# Reading an antibody interface on KhpA

The starting design is an antibody Fv set against KhpA, an RNA-binding protein from Bacillota.

Target sequence: MEKLVKTIATALVDNKEAVEVTSRQDKHTVIIEIKADSKDLGKIIGKEGKIAKAIRTITKAAAIKSGEKVVVDILQ

Starting design: VH: QVQLVQSGAEVKKPGSSVKVSCKTSGGTYTYYSINWVRQAPGQGPEWMGRVFISSGSTNYAQKFQGRITITADKSTSTAYMELSSLTSEDTAIYYCARGLWYEGGQNFAYWGQGTLVTVSS VL: QSVLTQPPSASGTPGQRVTISCSGSSSNIGDNEVNWYQHLPGTAPKLLMSSDDRRASGVPARFSGSKSGTSASLAISGLRSEDEADYYCASELDDDDPVVFGGGTKLTVL

Numbering is sequential along each chain, not by an antibody scheme. Binder residues carry VH or VL, and all others belong to the target. Every structure and outcome here is a computational prediction, unconfirmed by experiment.

VH Y31 lies against the helix residues L41, G42 and I45, and VH Y29 against the terminal Q76. CDR-H2 meets the loop residue E48, while CDR-H3 reaches G49, K53 and the strand residue D73. Acidic VL residues pair with R56 and K60 on a helix and K69 on a strand.

Each candidate is made from, and compared with, the baseline, meaning the best design so far.

## CDR-L2, CDR-H1 and CDR-H2

What does VL D52Q, in CDR-L2, do to the starting design?

Result: It is expected to reduce affinity sharply. The aspartate forms a salt bridge with K69, whereas the glutamine variant cannot be placed on the target with confidence. Glutamine is polar but neutral, so the missing charge is a likely cause.

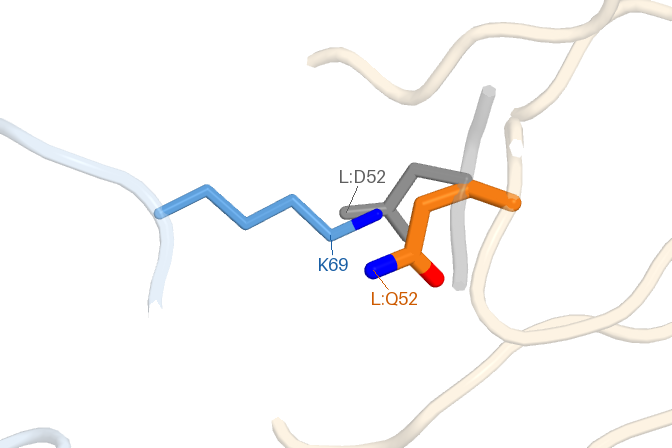
VL D52Q beside K69, with the old side chain in gray, the new one in orange and the target in blue. In every panel, a dashed line is a polar contact in that particular model; the discussion ignores those that don't recur across predictions.

How does VH Y31S, in CDR-H1, compare with the baseline?

Result: This candidate is expected to be a weaker binder. The tyrosine rests on L41, G42 and I45, and its backbone hydrogen-bonds to Q76. With serine, no reliable pose emerges. So small a side chain probably leaves this nonpolar helix surface uncovered.

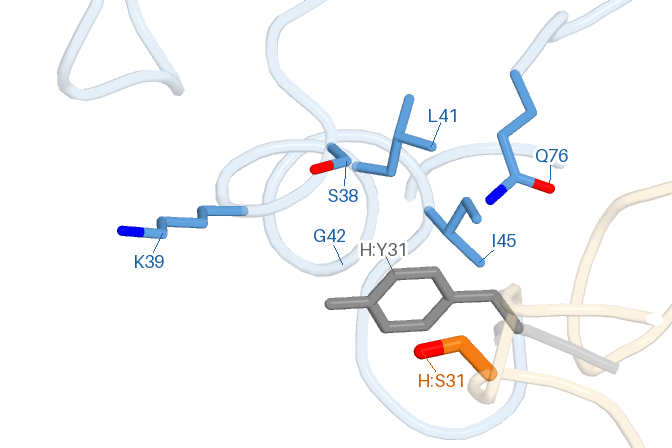
VH Y31S with S38, K39, L41, G42, I45 and Q76.

What follows from VH T58R, in CDR-H2?

Result: Predicted affinity is essentially unchanged, and the edit is not kept. Threonine and arginine alike only graze E48, so the added positive charge finds no salt bridge. Elsewhere, VL R54 settles against I31 and VL R55 approaches the similarly charged K27.

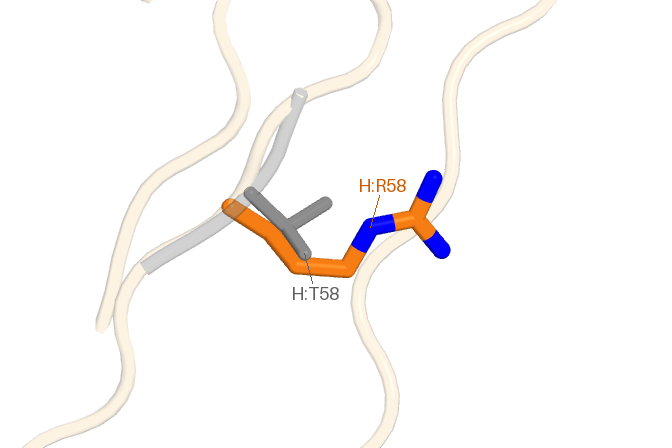
VH T58R, with no target residue near enough to draw.

How do VH F52K, VH S57Y, VH G105D and VL S51Y fare together?

Result: The set is strongly disfavored by the calculation. In the baseline, VH F52 and VH S57 lean on E48, VH G105 brushes R56, and the backbone of VL S51 bonds to K69. The variant has no dependable pose. Lost packing or crowding by larger side chains could be responsible, but this candidate cannot separate the edits.

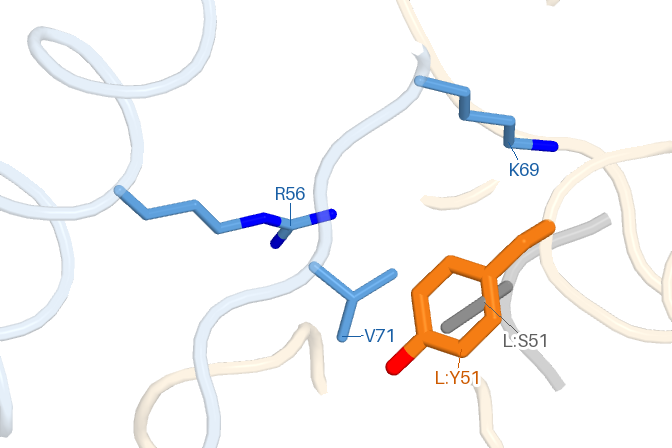
VL S51Y with R56, K69 and V71.

What happens with VH Y29K, in CDR-H1?

Result: The edit is computed to be unfavorable. Tyrosine lies against Q76, while lysine makes no lasting contact, perhaps because its flexible chain prefers solvent. VH W101 also shifts from G49 to D73, VL E33 gains a salt bridge with R56, and VL R54 meets I31, evidently without making up the loss.

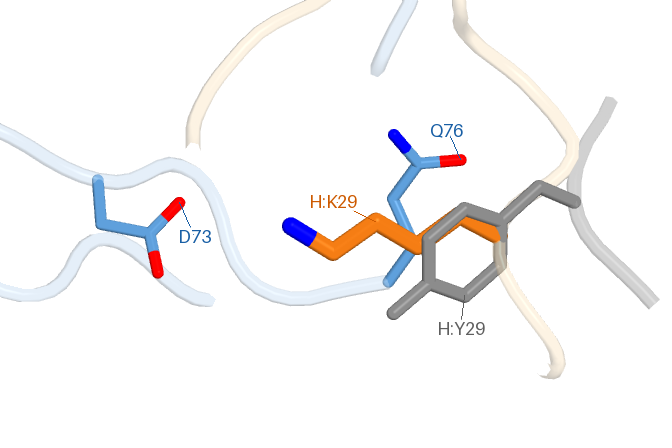
VH Y29K with D73 and Q76.

What is the effect of VL D52G, in CDR-L2?

Result: A much weaker binder is expected. Glycine removes the side chain that pairs with K69, and the complex becomes uncertain. It may also loosen the loop, but what it shares with glutamine is the loss of negative charge.

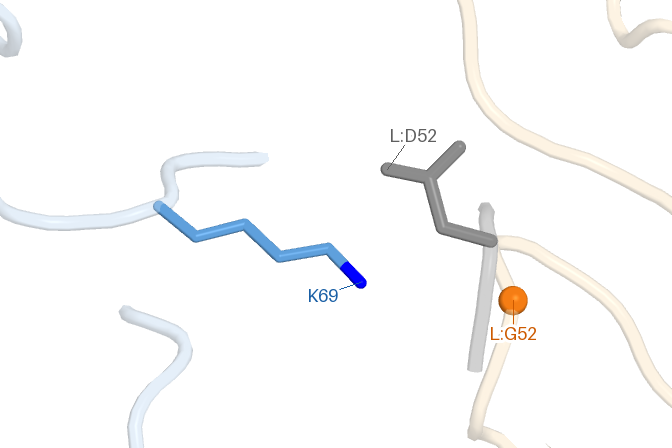
VL D52G beside K69.

How does VH F52K, in CDR-H2, fare alone?

Result: It is computed to be highly unfavorable. The phenylalanine packs against E48, and the lysine variant yields no trustworthy pose. A lysine might seem a natural partner for glutamate, but this loop also carries K47 and K50 and may be better served by a flat, neutral ring. This edit alone could account for the outcome of the earlier set containing it.

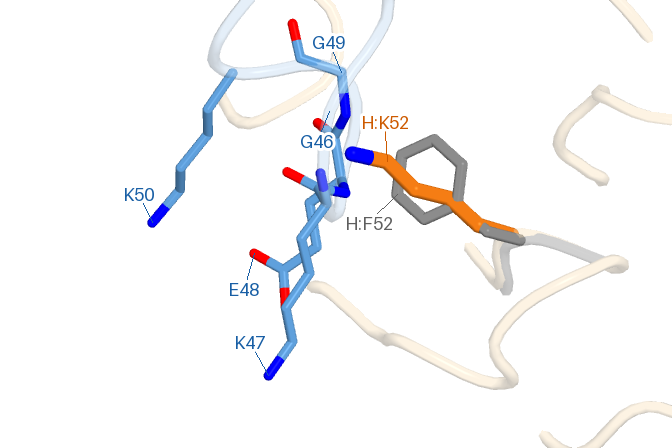
VH F52K, with the variant laid onto the earlier design's pose, near G46, K47, E48, G49 and K50.

## The VL loops and their neighbors

What does VL L93Y, in CDR-L3, change?

Result: The calculation finds no real difference, so the baseline stands. The leucine bonds to K53 through its backbone, while tyrosine only skims that residue, and VL R55 moves near K27. Neither the leucine side chain nor its backbone bond appears essential.

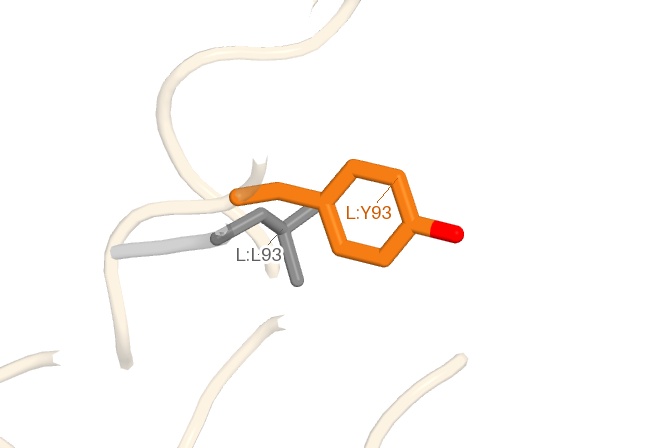
VL L93Y, with no target residue in drawing range.

What comes of VL D31A, in CDR-L1?

Result: Affinity is expected to stay about the same, and the edit is set aside. Neither residue holds a steady contact, which suggests that this charge contributes little here. Elsewhere, VL R54 gains a salt bridge with D26 and VL R55 nears K27.

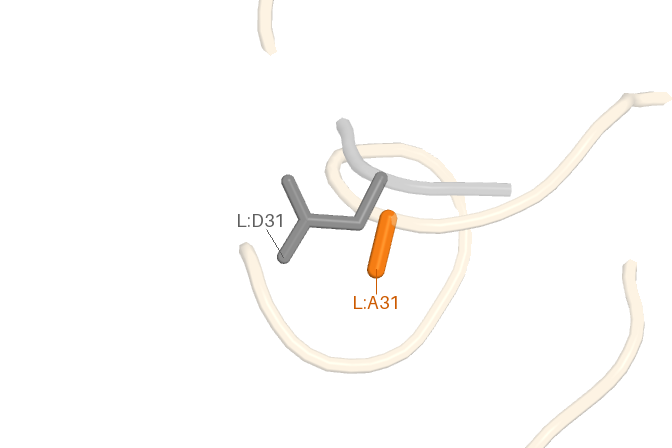
VL D31A, with no target residue close enough to show.

How does the calculation treat VL R54K, in CDR-L2?

Result: The edit is expected to reduce affinity greatly. The arginine sits near the like-charged R24, and the lysine variant has no reliable placement. That baseline contact does not explain the loss. In other candidates the arginine reaches I31 or D26, so its length and broad guanidinium group may matter beyond charge.

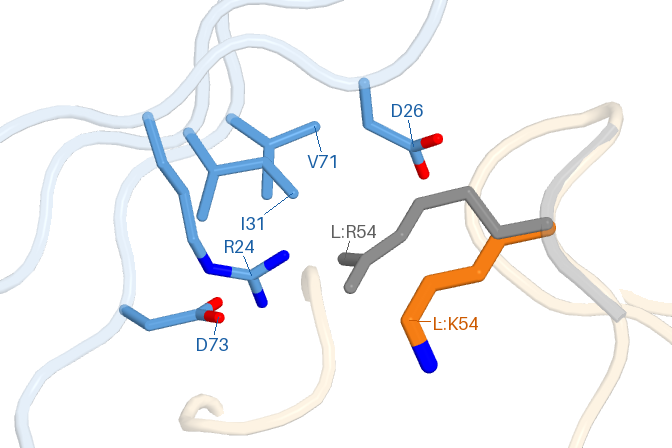
VL R54K, with the variant laid onto the earlier design's pose, among R24, D26, I31, V71 and D73.

What is the combined effect of VH G104P, VL E33I, VL E92K and VL D96S?

Result: Together they are disfavored by the calculation. In the baseline, the VH G104 backbone bonds to D73, VL E33 pairs with K60, VL E92 pairs with R56, and VL D96 lightly touches K50 and K53. The variant's pose is unresolved. Proline lacks a backbone NH, and the other edits strip negative charge from a surface facing a basic helix. Either could hurt, and no edit is isolated.

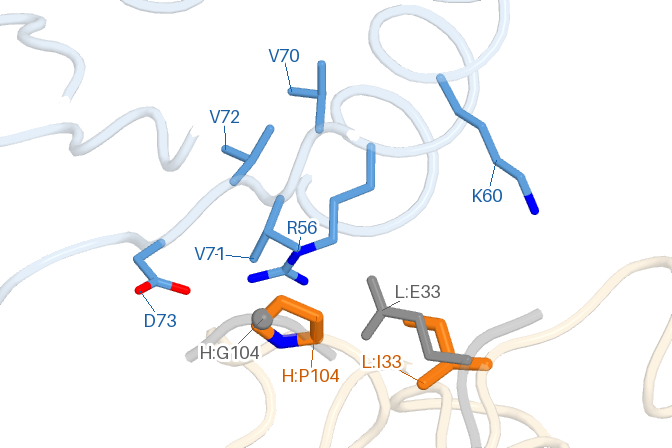
VH G104P and VL E33I with R56, K60, V70, V71, V72 and D73.

Where does VL D52V, in CDR-L2, leave the design?

Result: It is expected to be a weaker binder, though the drop is smaller than with glutamine or glycine. Valine cannot form the salt bridge with K69, and again no confident placement is found. Polar, tiny and hydrophobic replacements all point to a need for the aspartate, but the contacts do not show why valine costs less.

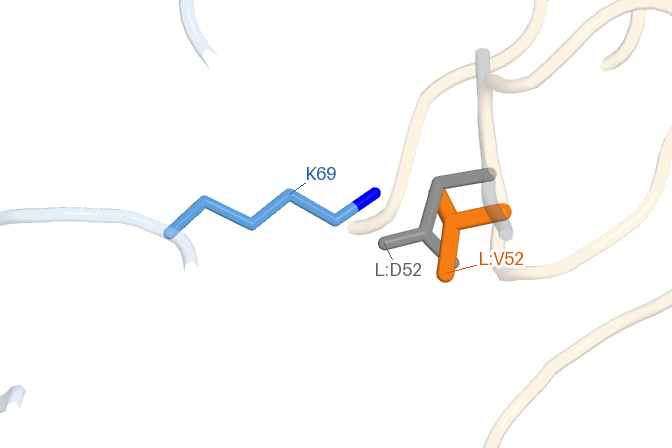
VL D52V beside K69.

## CDR-H3 and the surrounding loops

What do VH Y29S in CDR-H1 and VH W101H, VH Y102L and VH E103R in CDR-H3 do as a group?

Result: They are expected to enhance affinity, and this candidate becomes the baseline. VH S29 hydrogen-bonds to Q76, where tyrosine had packed. VH W101 had rested on G49 and K53, whereas VH H101 bonds to R56 through its backbone. VH Y102 had only brushed V72, D73 and I74, but VH L102 packs on I74 and Q76 and forms a backbone-to-backbone hydrogen bond with I74. VH R103, like the glutamate, hardly touches D73.

VL S51 and VL D52 gain packing on V71 and K69, respectively. The backbone bonds from VH T30 and VH Y31 to Q76 disappear, as does the salt bridge from VL E92 to R56. Smaller side chains may let CDR-H3 settle along the target strand, although the credit belongs to the whole group.

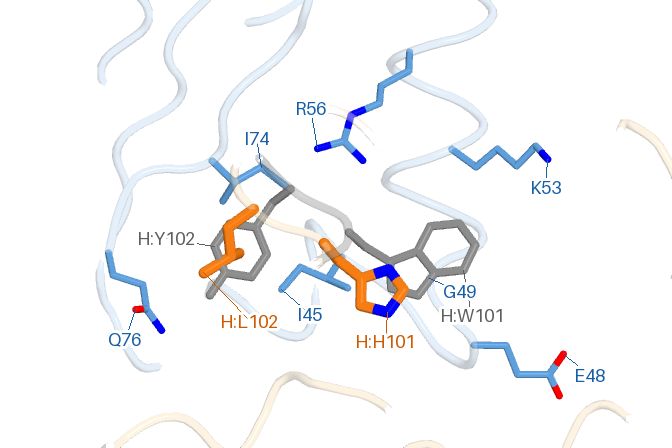
VH Y102L and VH W101H with I45, E48, G49, K53, R56, I74 and Q76.

How do VH F52V, VH S57G, VH L102Q and VL D31E compare with this baseline?

Result: The combination is computed to be very unfavorable. Beforehand, VH F52 packs on E48, VH S57 on K47 and E48, and VH L102 on I74 and Q76, with its backbone bonded to I74. The VL D31 backbone bonds to K60. Afterward, the pose is too uncertain to read. Shrinking the CDR-H2 side chains and making the leucine polar plausibly weakens packing, but the individual costs are unknown.

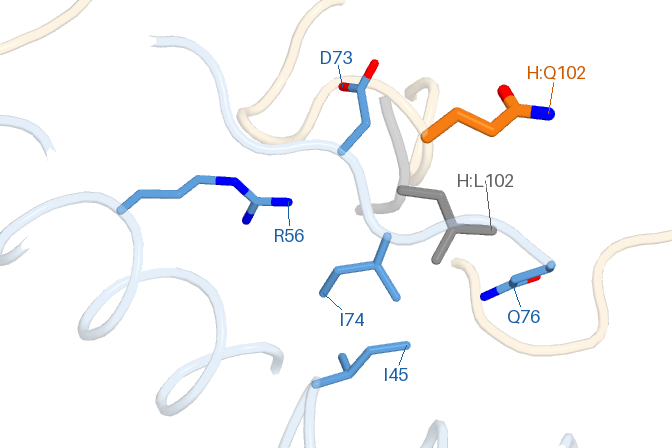
VH L102Q with I45, R56, D73, I74 and Q76.

What does VL L93D, in CDR-L3, bring?

Result: The edit is favored by the calculation and joins the baseline. The leucine's backbone bond to K53 is lost, and aspartate has no steady contact of its own. Its neighbors, however, engage K53: VL N32 gains a hydrogen bond, and VL E92 and VL D94 gain salt bridges. Since tyrosine here made no difference on the starting design, the benefit may come from a more acidic loop rearranging around the lysine.

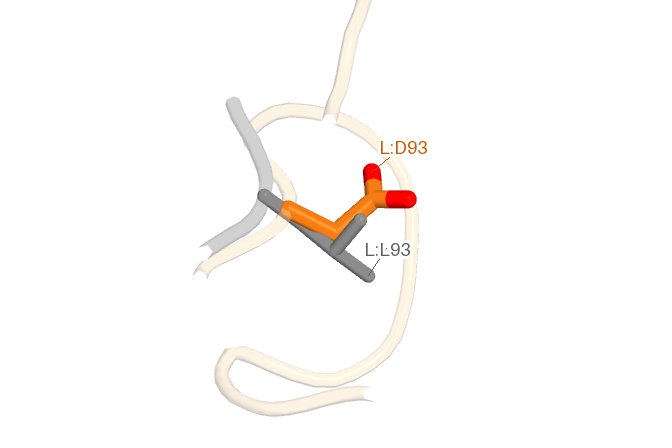
VL L93D, with no target residue near enough to appear.

What is the outcome of VH T58D, VH G104F, VL D31Y and VL D53F together?

Result: This candidate is expected to be a far weaker binder. VH G104 had made backbone bonds with R56, V72 and D73, while phenylalanine lies on E48 and G49 instead. VL F53 only packs on K69, replacing a salt bridge. VH D58 and VL Y31 lose their predecessors' light contacts with E48 and K60, respectively.

VH H101 lets go of G49 and R56, VH L102 loses its bond with I74, and VH R103 approaches the like-charged R56. New hydrogen bonds from VH Y31 to the G42 backbone and from VH S57 to E48 do not compensate. The ring replacing glycine may displace CDR-H3, though its share is not isolated.

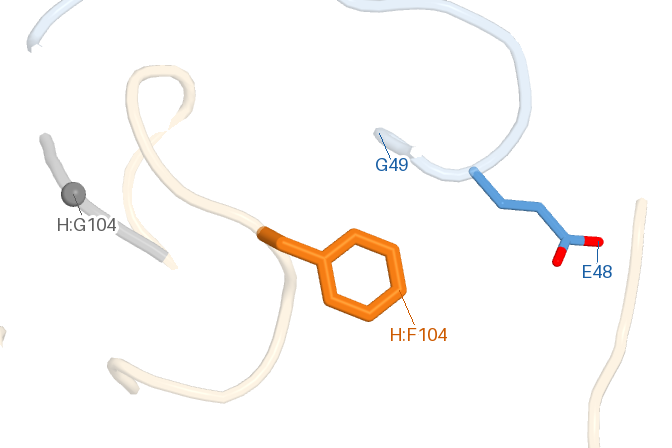
VH G104F, with the old binder laid onto the new pose, near E48 and G49.

What does VL D31Y, in CDR-L1, do by itself?

Result: It is expected to reduce affinity, though less than the preceding set. The aspartate's glancing contact with K60 goes, tyrosine finds no partner, and VL R55 comes near K27. These small changes do not fully explain the outcome. Alanine was tolerated on the starting design, so either bulk is unwelcome or the charge matters more in this baseline.

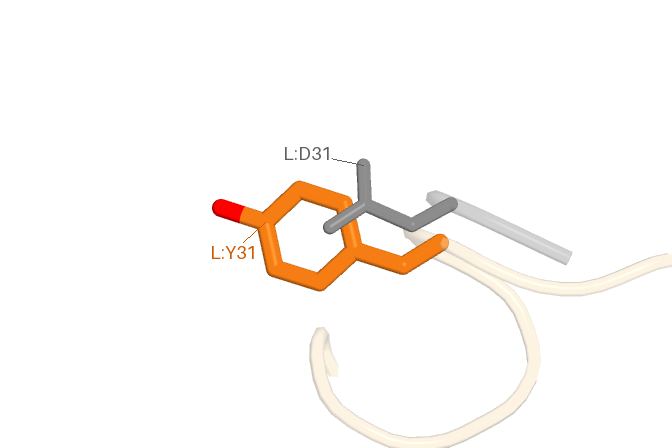
VL D31Y, with no target residue within drawing distance.

How does VH G105R, in CDR-H3, turn out?

Result: The calculation strongly disfavors it. Glycine only brushes R56. Arginine forms a salt bridge with D73 and a hydrogen bond to the V72 backbone, but also presses its positive charge against R56. VH R103 gains bonds to R56 and D73, and VL R55 nears K27. Meanwhile, VH H101 loses G49 and R56, and VH L102 loses its backbone bond with I74. Repulsion and a disturbed loop probably outweigh the new contacts.

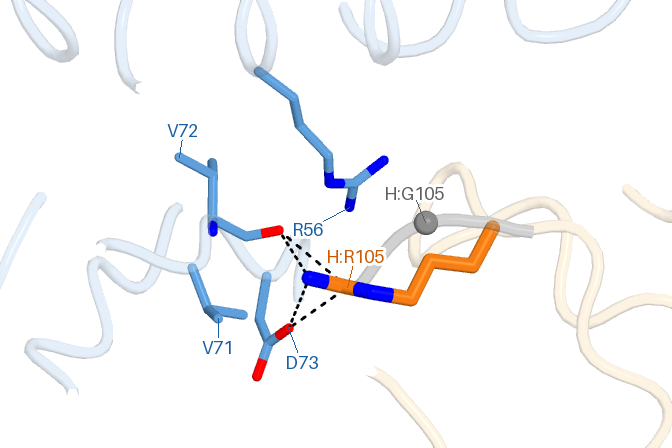
VH G105R with R56, V71, V72 and D73.

## The whole interface

The best design carries VH Y29S, VH W101H, VH Y102L, VH E103R and VL L93D. It is expected to be a much stronger binder than the start, with moderate confidence in its modelled interface.

Final design: VH: QVQLVQSGAEVKKPGSSVKVSCKTSGGTSTYYSINWVRQAPGQGPEWMGRVFISSGSTNYAQKFQGRITITADKSTSTAYMELSSLTSEDTAIYYCARGLHLRGGQNFAYWGQGTLVTVSS VL: QSVLTQPPSASGTPGQRVTISCSGSSSNIGDNEVNWYQHLPGTAPKLLMSSDDRRASGVPARFSGSKSGTSASLAISGLRSEDEADYYCASEDDDDDPVVFGGGTKLTVL

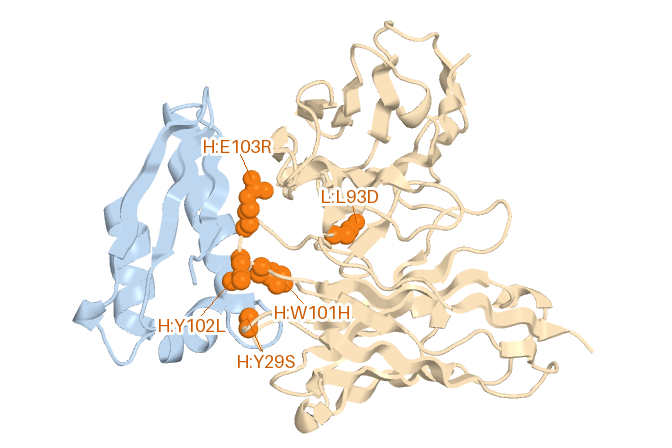
The final complex, with the target in pale blue, the binder in pale orange and the side chains that differ from the start as orange spheres.

The predictions favor acidic VL residues facing the target's lysines. VL D52, beside VL D53 at K69, is the best-supported case. VL E33 pairs with K60, and VL E92 and VL D94 pair with K53, helped indirectly by VL D93. VL R54, which finally pairs with D73, is best kept as arginine.

On VH, they favor aromatic rings at VH Y31, over L41, G42 and I45, and at VH F52, against E48. They also favor a CDR-H3 whose backbone can reach R56 and the strand from V72 to I74, with nonpolar VH L102 on I74 and glycines retained at VH G104 and VH G105. VH S29 offers Q76 a small polar partner, although it was tested only in a group.

The calculations argue against neutralizing VL D52, placing lysine at VH 29, VH 52 or VL 54, putting tyrosine at VL 31, or crowding R56 with a large positive side chain, even one that gains a salt bridge nearby.